The target was the lysozyme inhibitor LprI-like N-terminal domain-containing protein from Enterovibrio nigricans.

Target sequence: MRMSWLVLFMGSLSSFAAIGVEKSTLLECYKTNETHVEVTACLDNHLSVAESSLQDTQSKLSDRMSELDNISSHGHAAVSANQAFEEFSVWRDKQCKLVEATFASGSGSGQAYLNCMIDVTNEQISRLNHLMGNKE

Starting minibinder: SPNLSPEEREELRKILEIIPKIQWITIKALIKILNEVEEEIERNHHHHNEYQRQLEQLRRALITIIEAIIFARMFDVSVLDNL

The two are predicted to dock like this:
């Protein structure tokens, strides 16, 4: 009986078949928490984990650039990497503050900021891993 | 709007304050439905049939709708005080 209702419901929604959105930290936090405050705390924790992973990835890249500088007579790769890391941090904050502002800085907009920070941080981790030849 | 009396503005404010609560209830109800769909997908995953395809399409549609409502809910009634 429930399965028959699902089939009828699916027939009415077929026109809304969207591009596959497979994972979202925001959705996962809503699935696993009962209150707005708990969802915000869930996002804070995910951001903390993502930032720790970013810091680890940046340290590895900085170490590799220092080794390259020791081989190279010009020795500028580590400075370039560290400057890029600092500028990324500044840009990310401004970008995600912009995202937050699209919600008129309302009380719920902080989750938009946190979700943006998580997504952008994970994308940067992927970019830096690619530079190092990692598939992570 | 400049054409509303003080009583009409307060009544509109009360109505707009209810919308985020309705959106929250809707999100949680849709997540409950999504969980049921995901459980059925898991029970049927060995069959690669049209029913499985329809379930996976429904899952994706539900996720899209839920996320749209989550983002819409982030816009709160304080915006009206600035208009």
């Amino acid at each position: 009986m429930r399965m028959s209702w699902l089939v009828l419901f699916m027939g009415s929604l077929s026109s809304f078949a969207a591009i596959g959105v497979e994972k979202s930290t925001l959705l996962e936090c809503y699935k696993t928490n009962e209150t707005h405050v708990e969802v915000t705390a869930c996002l804070d924790n995910h951001l903390s984990v993502a930032e720790s992973s970013l810091q680890d990835t940046q340290s590895k890249l900085s170490d590799r650039m220092s080794e390259l500088d020791n081989i190279s007579s010009h020795g500028h790769a580590a400075v370039s990497a560290n400057q890029a890391f600092e500028e990324f941090s500044v840009w990310r904050d401004k970008q995600c503050k912009l995202v937050e502002a699209t919600f008129a800085s309302g009380s719920g907009s902080g989750q938009a900021y946190l979700n943006c920070m998580i997504d952008v941080t994970n994308e940067q981790i992927s970019r830096l891993n690619h530079l190092m030849g990692n598939k992570e | 709007s400049p054409n509303l009396s003080p009583e009409e503005r307060e009544e509109l404010r009360k109505i707009l304050e209810i919308i985020p609560k309705i959106q929250w209830i809707t999100i949680k109800a849709l997540i409950k439905i999504l969980n049921e769909v995901e459980e059925e997908i898991e029970r049927n995953h060995h069959h690669h049939n049209e029913y499985q395809r329809q379930l996976e399409q429904l899952r994706r549609a539900l996720i899209t709708i839920i996320e749209a409502i989550i983002f819409a809910r982030m816009f709160d009634v304080s915006v009206l005080d600035n208009l």

All structures were predicted, and every outcome came from comparing computed interface scores, not from measurement.

The first variant had phenylalanine in place of Glu38 and methionine in place of Glu67. These binder glutamates had formed a salt bridge with target Lys31 and a hydrogen bond with target Ser24, respectively. The variant ranked lower than the starting design and could not be placed reliably on the target. Losing either polar link may have contributed.

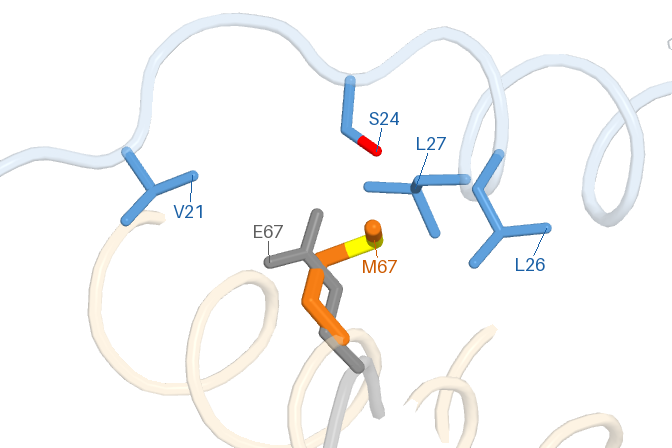
Methionine in place of Glu67, laid onto the earlier pose near target Val21, Ser24, Leu26 and Leu27, with the old side chain gray, the new one orange and target residues blue. Here and below, any dashes link polar atoms that lie close in one sampled model; the text counts only contacts that most of the models share.

Next came aspartate in place of binder Leu34, which had only grazed target Lys31. The change was predicted to be deleterious, and the binding mode became uncertain. So faint a contact did not explain the loss, though aspartate is generally less favorable in a helix than leucine.

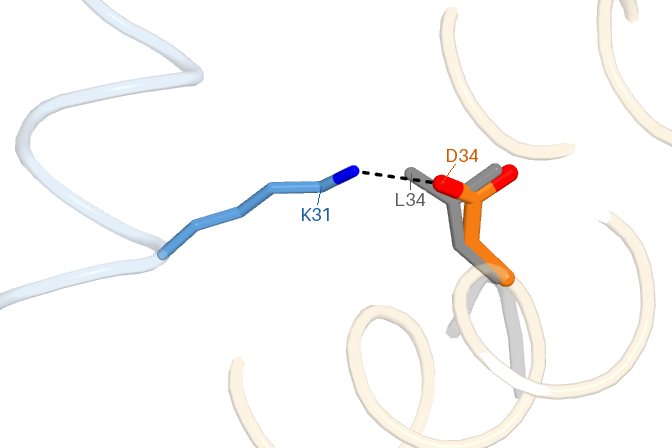
Aspartate in place of Leu34, with target Lys31.

Histidine in place of Glu38 altered the binder's salt-bridge partner for target Lys31. This variant was predicted to bind more weakly, with no dependable pose. Histidine, like phenylalanine, lacks a negative charge, so both results suggested that the lysine was best met by an acidic side chain.

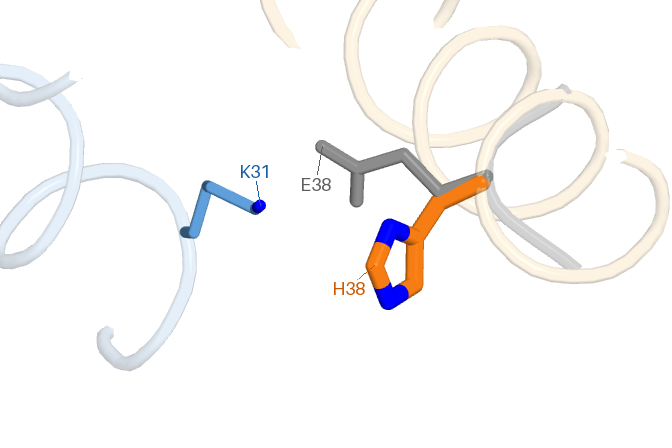
Histidine in place of Glu38, laid onto the earlier pose beside target Lys31.

The fourth variant combined isoleucine in place of Leu34, at the fringe of target Lys31, with leucine in place of Ile63, which had rested against target Val21 and Leu27. It was inferior by the score, and its position on the target was unresolved. Both changes preserved size and hydrophobicity, so branching may have mattered at one site or both.

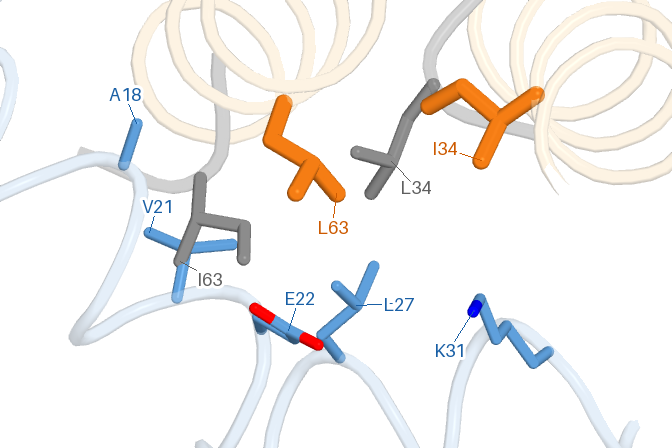
Isoleucine in place of Leu34 and leucine in place of Ile63, with target Ala18, Val21, Glu22, Leu27 and Lys31.

Leucine in place of Glu67 changed the binder's hydrogen bond partner for target Ser24. The variant ranked higher and became the running best. The pose shifted, Leu67 lightly touched target Gly20, Ser24, Leu26 and Leu27, and binder Phe71 gained packing against target Phe16. A compact nonpolar side chain probably suited this largely hydrophobic patch better than a charge did.

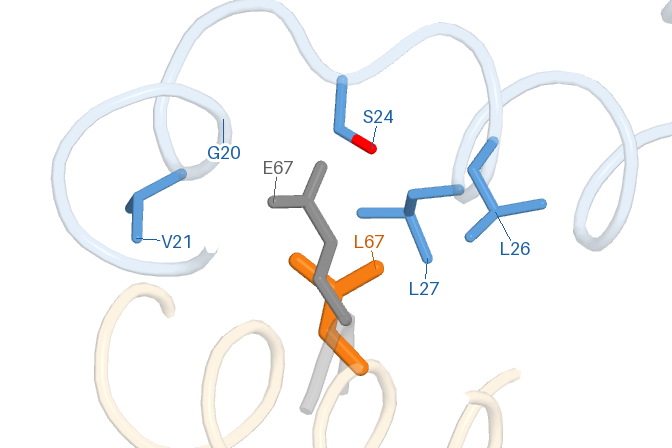
Leucine in place of Glu67, with target Gly20, Val21, Ser24, Leu26 and Leu27.

On that background came glutamate in place of Lys28 and serine in place of Val79. The binder's lysine had hydrogen bonded to the backbone of target Tyr30 and Asn33, while the valine by then had no consistent contact. Predicted binding was much weaker, and no trustworthy pose emerged. The lysine's loss was the likelier cause, since glutamate cannot donate hydrogen bonds to backbone carbonyls, but it was not tested alone.

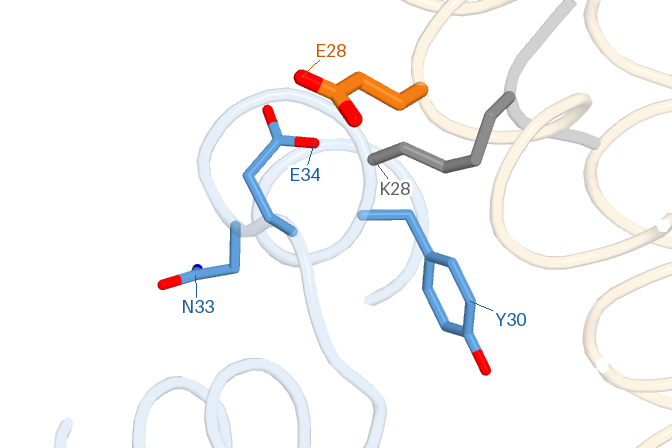
Glutamate in place of Lys28, laid onto the earlier pose near target Tyr30, Asn33 and Glu34.

Arginine in place of binder Phe71 replaced a ring that had lain against target Phe16, Leu26 and Phe103. The change was predicted to be neutral and was not carried forward. Arg71 retained only the Phe103 contact, where its long aliphatic stem may have partly stood in for the ring.

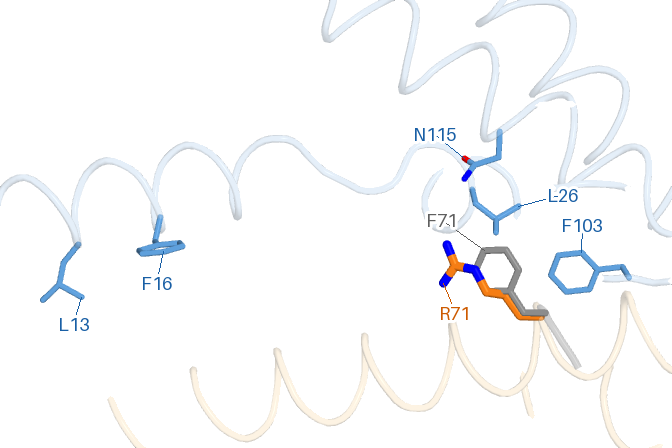
Arginine in place of Phe71, with target Leu13, Phe16, Leu26, Phe103 and Asn115.

The eighth variant had valine in place of Met74 and glutamate in place of Asp76. The binder's methionine had nestled among target Leu26, Phe103, Gly108, Gln111 and Ala112, and the aspartate had leaned on target Gly106. This pair ranked far lower, leaving the docking uncertain. Valine was probably too short to fill the methionine's pocket, although the glutamate may have shared the blame.

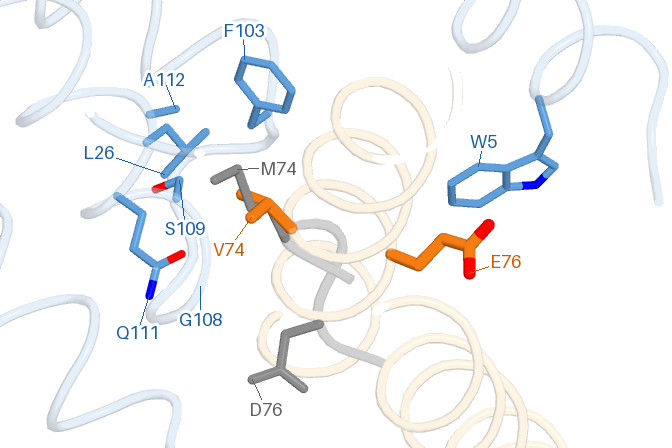
Valine in place of Met74 and glutamate in place of Asp76, with target Trp5, Leu26, Phe103, Gly108, Ser109, Gln111 and Ala112.

Glycine in place of binder Arg60 removed a side chain that had brushed target Val21 and Glu22. The variant was about level with the running best, which stayed unchanged. Gly60 made only a faint contact with target Ala17, suggesting that this position contributed little.

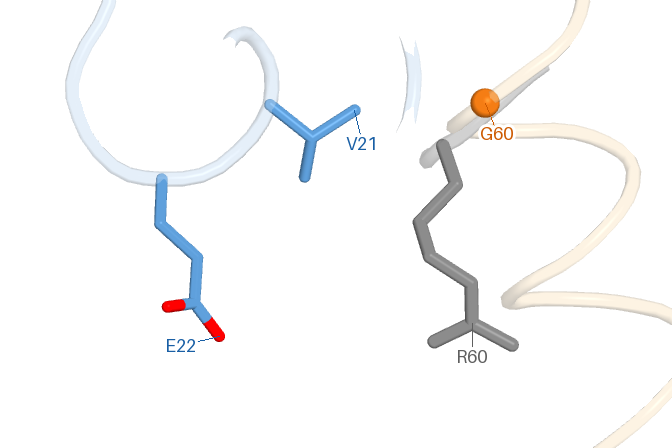
Glycine in place of Arg60, with target Val21 and Glu22.

Tyrosine in place of Leu67 was then paired with phenylalanine in place of Met74. The binder's leucine had sat loosely by target Ser24, Leu26 and Leu27, and its methionine in the pocket between target Leu26 and Ala112. The combination was inferior by the score. Tyr67 hydrogen bonded to target Ser24 and packed against Phe16, Val21, Leu26 and Leu27, while binder Ala68 reached target Leu13. However, Phe74 kept only target Phe103, Gln111 and Ala112, and binder Phe71 lost target Leu26. One or both new rings may have been too bulky for close seating.

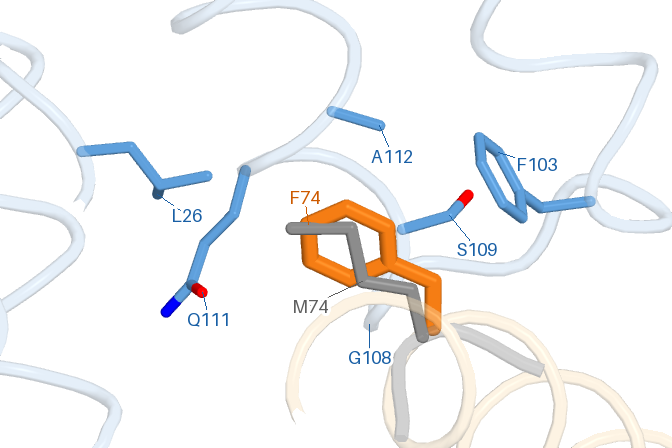
Phenylalanine in place of Met74, with target Leu26, Phe103, Gly108, Ser109, Gln111 and Ala112.

The next change was tryptophan in place of binder Ile27, which had packed against target Tyr30. It was predicted to be strongly deleterious, and no convincing arrangement of the complex remained. There was probably too little room for an indole beside the tyrosine.

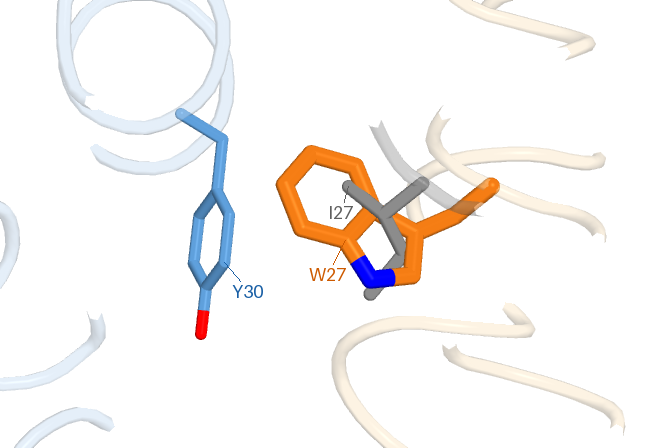
Tryptophan in place of Ile27, with target Tyr30.

Glutamine in place of Glu8 and glutamate in place of Asp81 altered two binder residues with no persistent target contact. This variant was superior by the score and became the running best, keeping both changes alongside Leu67. Neither new residue held a steady contact either, so the contacts left the gain unexplained.

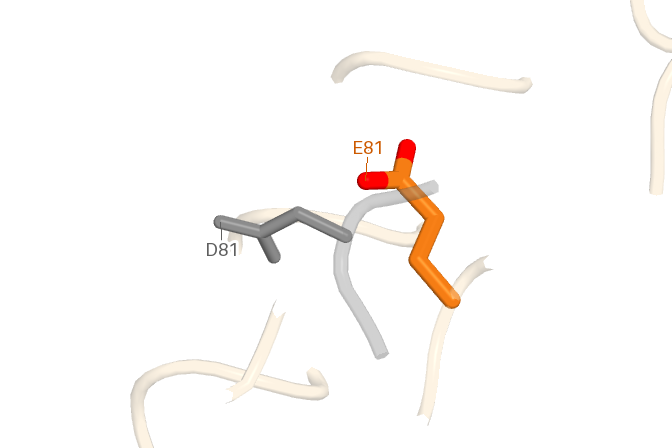
Glutamate in place of Asp81, with no target residue close enough to be drawn.

Tyrosine in place of Leu67 was next tried alone, with the binder's leucine now packed against target Val21 and Leu27. The variant was predicted to bind much more weakly. Tyr67 hydrogen bonded to target Ser24 and touched Val21 and Leu26, but not Leu27. Binder Trp24, Ile27 and Arg73 gained contacts with the target's Glu34 backbone, Tyr30 and His36, respectively, while Trp24 lost target His36 and binder Leu34 lost target Leu27. Both tyrosine variants suggested that a bond to Ser24 did not make up for a poorer fit.

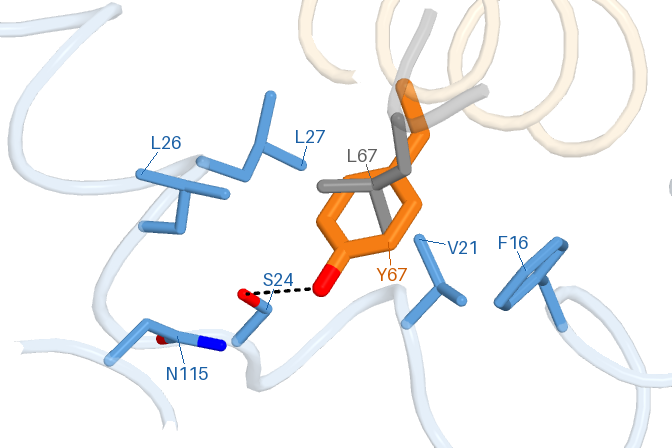
Tyrosine in place of Leu67, with target Phe16, Val21, Ser24, Leu26, Leu27 and Asn115.

The fourteenth variant had tyrosine in place of Arg73, which had only skimmed target His36, and asparagine in place of Asp76, which had rested on target Gly106. It ranked higher and became the running best. In a shifted pose, Tyr73 packed against target Tyr30 and hydrogen bonded to His36, while Asn76 had no lasting contact. Binder Ser78 gained a hydrogen bond to the target's Phe103 backbone and packing on Ala104 and Gly106, though binder Leu34 lost target Leu27. The tyrosine's ring and hydroxyl offered a plausible explanation, but neither change was isolated.

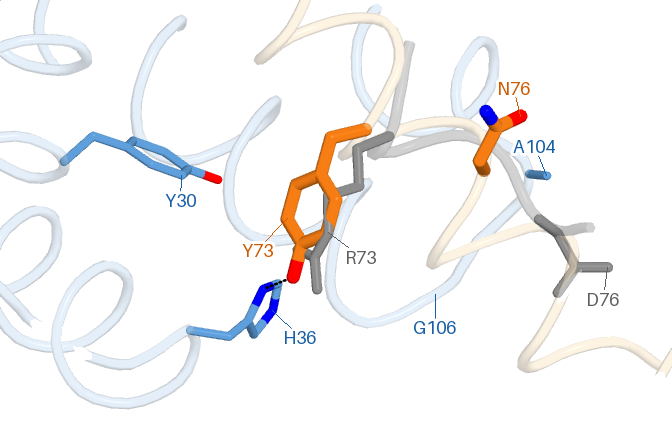
Tyrosine in place of Arg73 and asparagine in place of Asp76, with target Tyr30, His36, Ala104 and Gly106.

Serine in place of binder Ile70 changed a side chain that had spanned target Leu26 and Tyr30. The variant was far inferior by the score. The pose moved, Ser70 reached only Tyr30, and binder Tyr73 lost its packing on that ring. The small polar residue probably left a gap in the hydrophobic center of the interface.

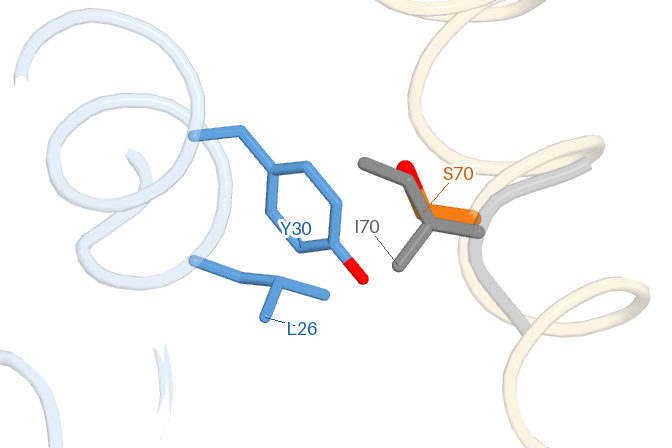
Serine in place of Ile70, with target Leu26 and Tyr30.

Arginine in place of Glu17 came with isoleucine in place of Asn35. The binder's glutamate had made no regular target contact, and its asparagine had lightly touched target Lys31. Together the changes were predicted to be deleterious. The contacts at both positions stayed as they were and gave no clear reason.

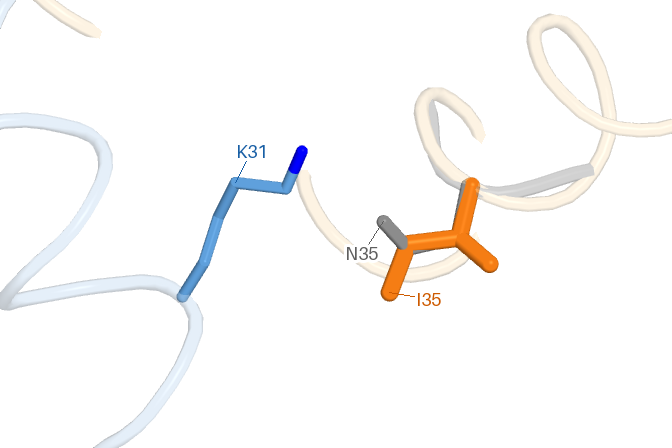
Isoleucine in place of Asn35 beside target Lys31, with the old binder laid onto the new pose.

The best design overall was therefore the fourteenth variant, carrying Gln8, Leu67, Tyr73, Asn76 and Glu81. It ranked far higher than the starting design, and its interface was predicted with confidence.

Final minibinder: SPNLSPEQREELRKILEIIPKIQWITIKALIKILNEVEEEIERNHHHHNEYQRQLEQLRRALITIILAIIFAYMFNVSVLENL

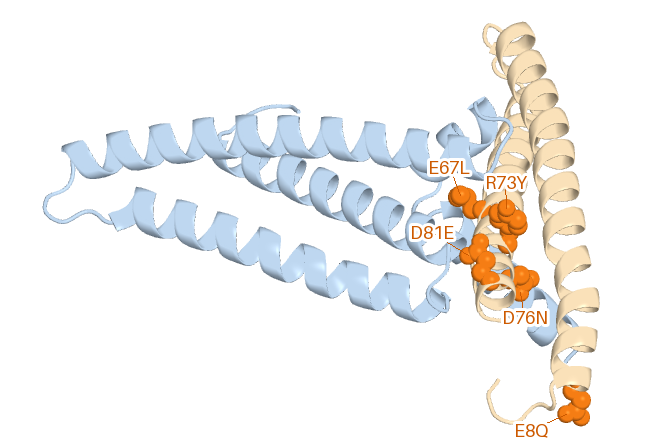
The final complex, with the target pale blue, the binder pale orange and side chains that differ from the start as orange spheres.

The predictions favored a closely fitted hydrophobic face on the binder's second helix. Ile63 and Leu67 covered target Val21 and Leu27, Ile70 bridged target Leu26 and Tyr30, and the long, flexible Met74 reached in beside target Leu26, Phe103 and Ala112. Binder Phe71 and Phe75 also met target Phe103, with arginine tolerated at 71. Binder Tyr73 supplied a ring for target Tyr30 and a hydrogen bond for His36. In the final model, binder Ser78, Glu81 and Asn82 added hydrogen bonds along the target stretch from Phe103 to Ser109, though their individual worth was not established.

On the binder's first helix, the favored design kept Trp24 and Ile31 against target Tyr30, leucine at 34, a lysine at 28 for the target backbone, and an acidic residue at 38 for target Lys31. The predictions argued against large rings at binder positions 27 and 67, a small polar residue at 70, aspartate at 34 and loss of the charge at 38. On the weaker evidence of paired changes, they also discouraged reversing the charge at 28 or replacing Met74 with a shorter or bulkier side chain.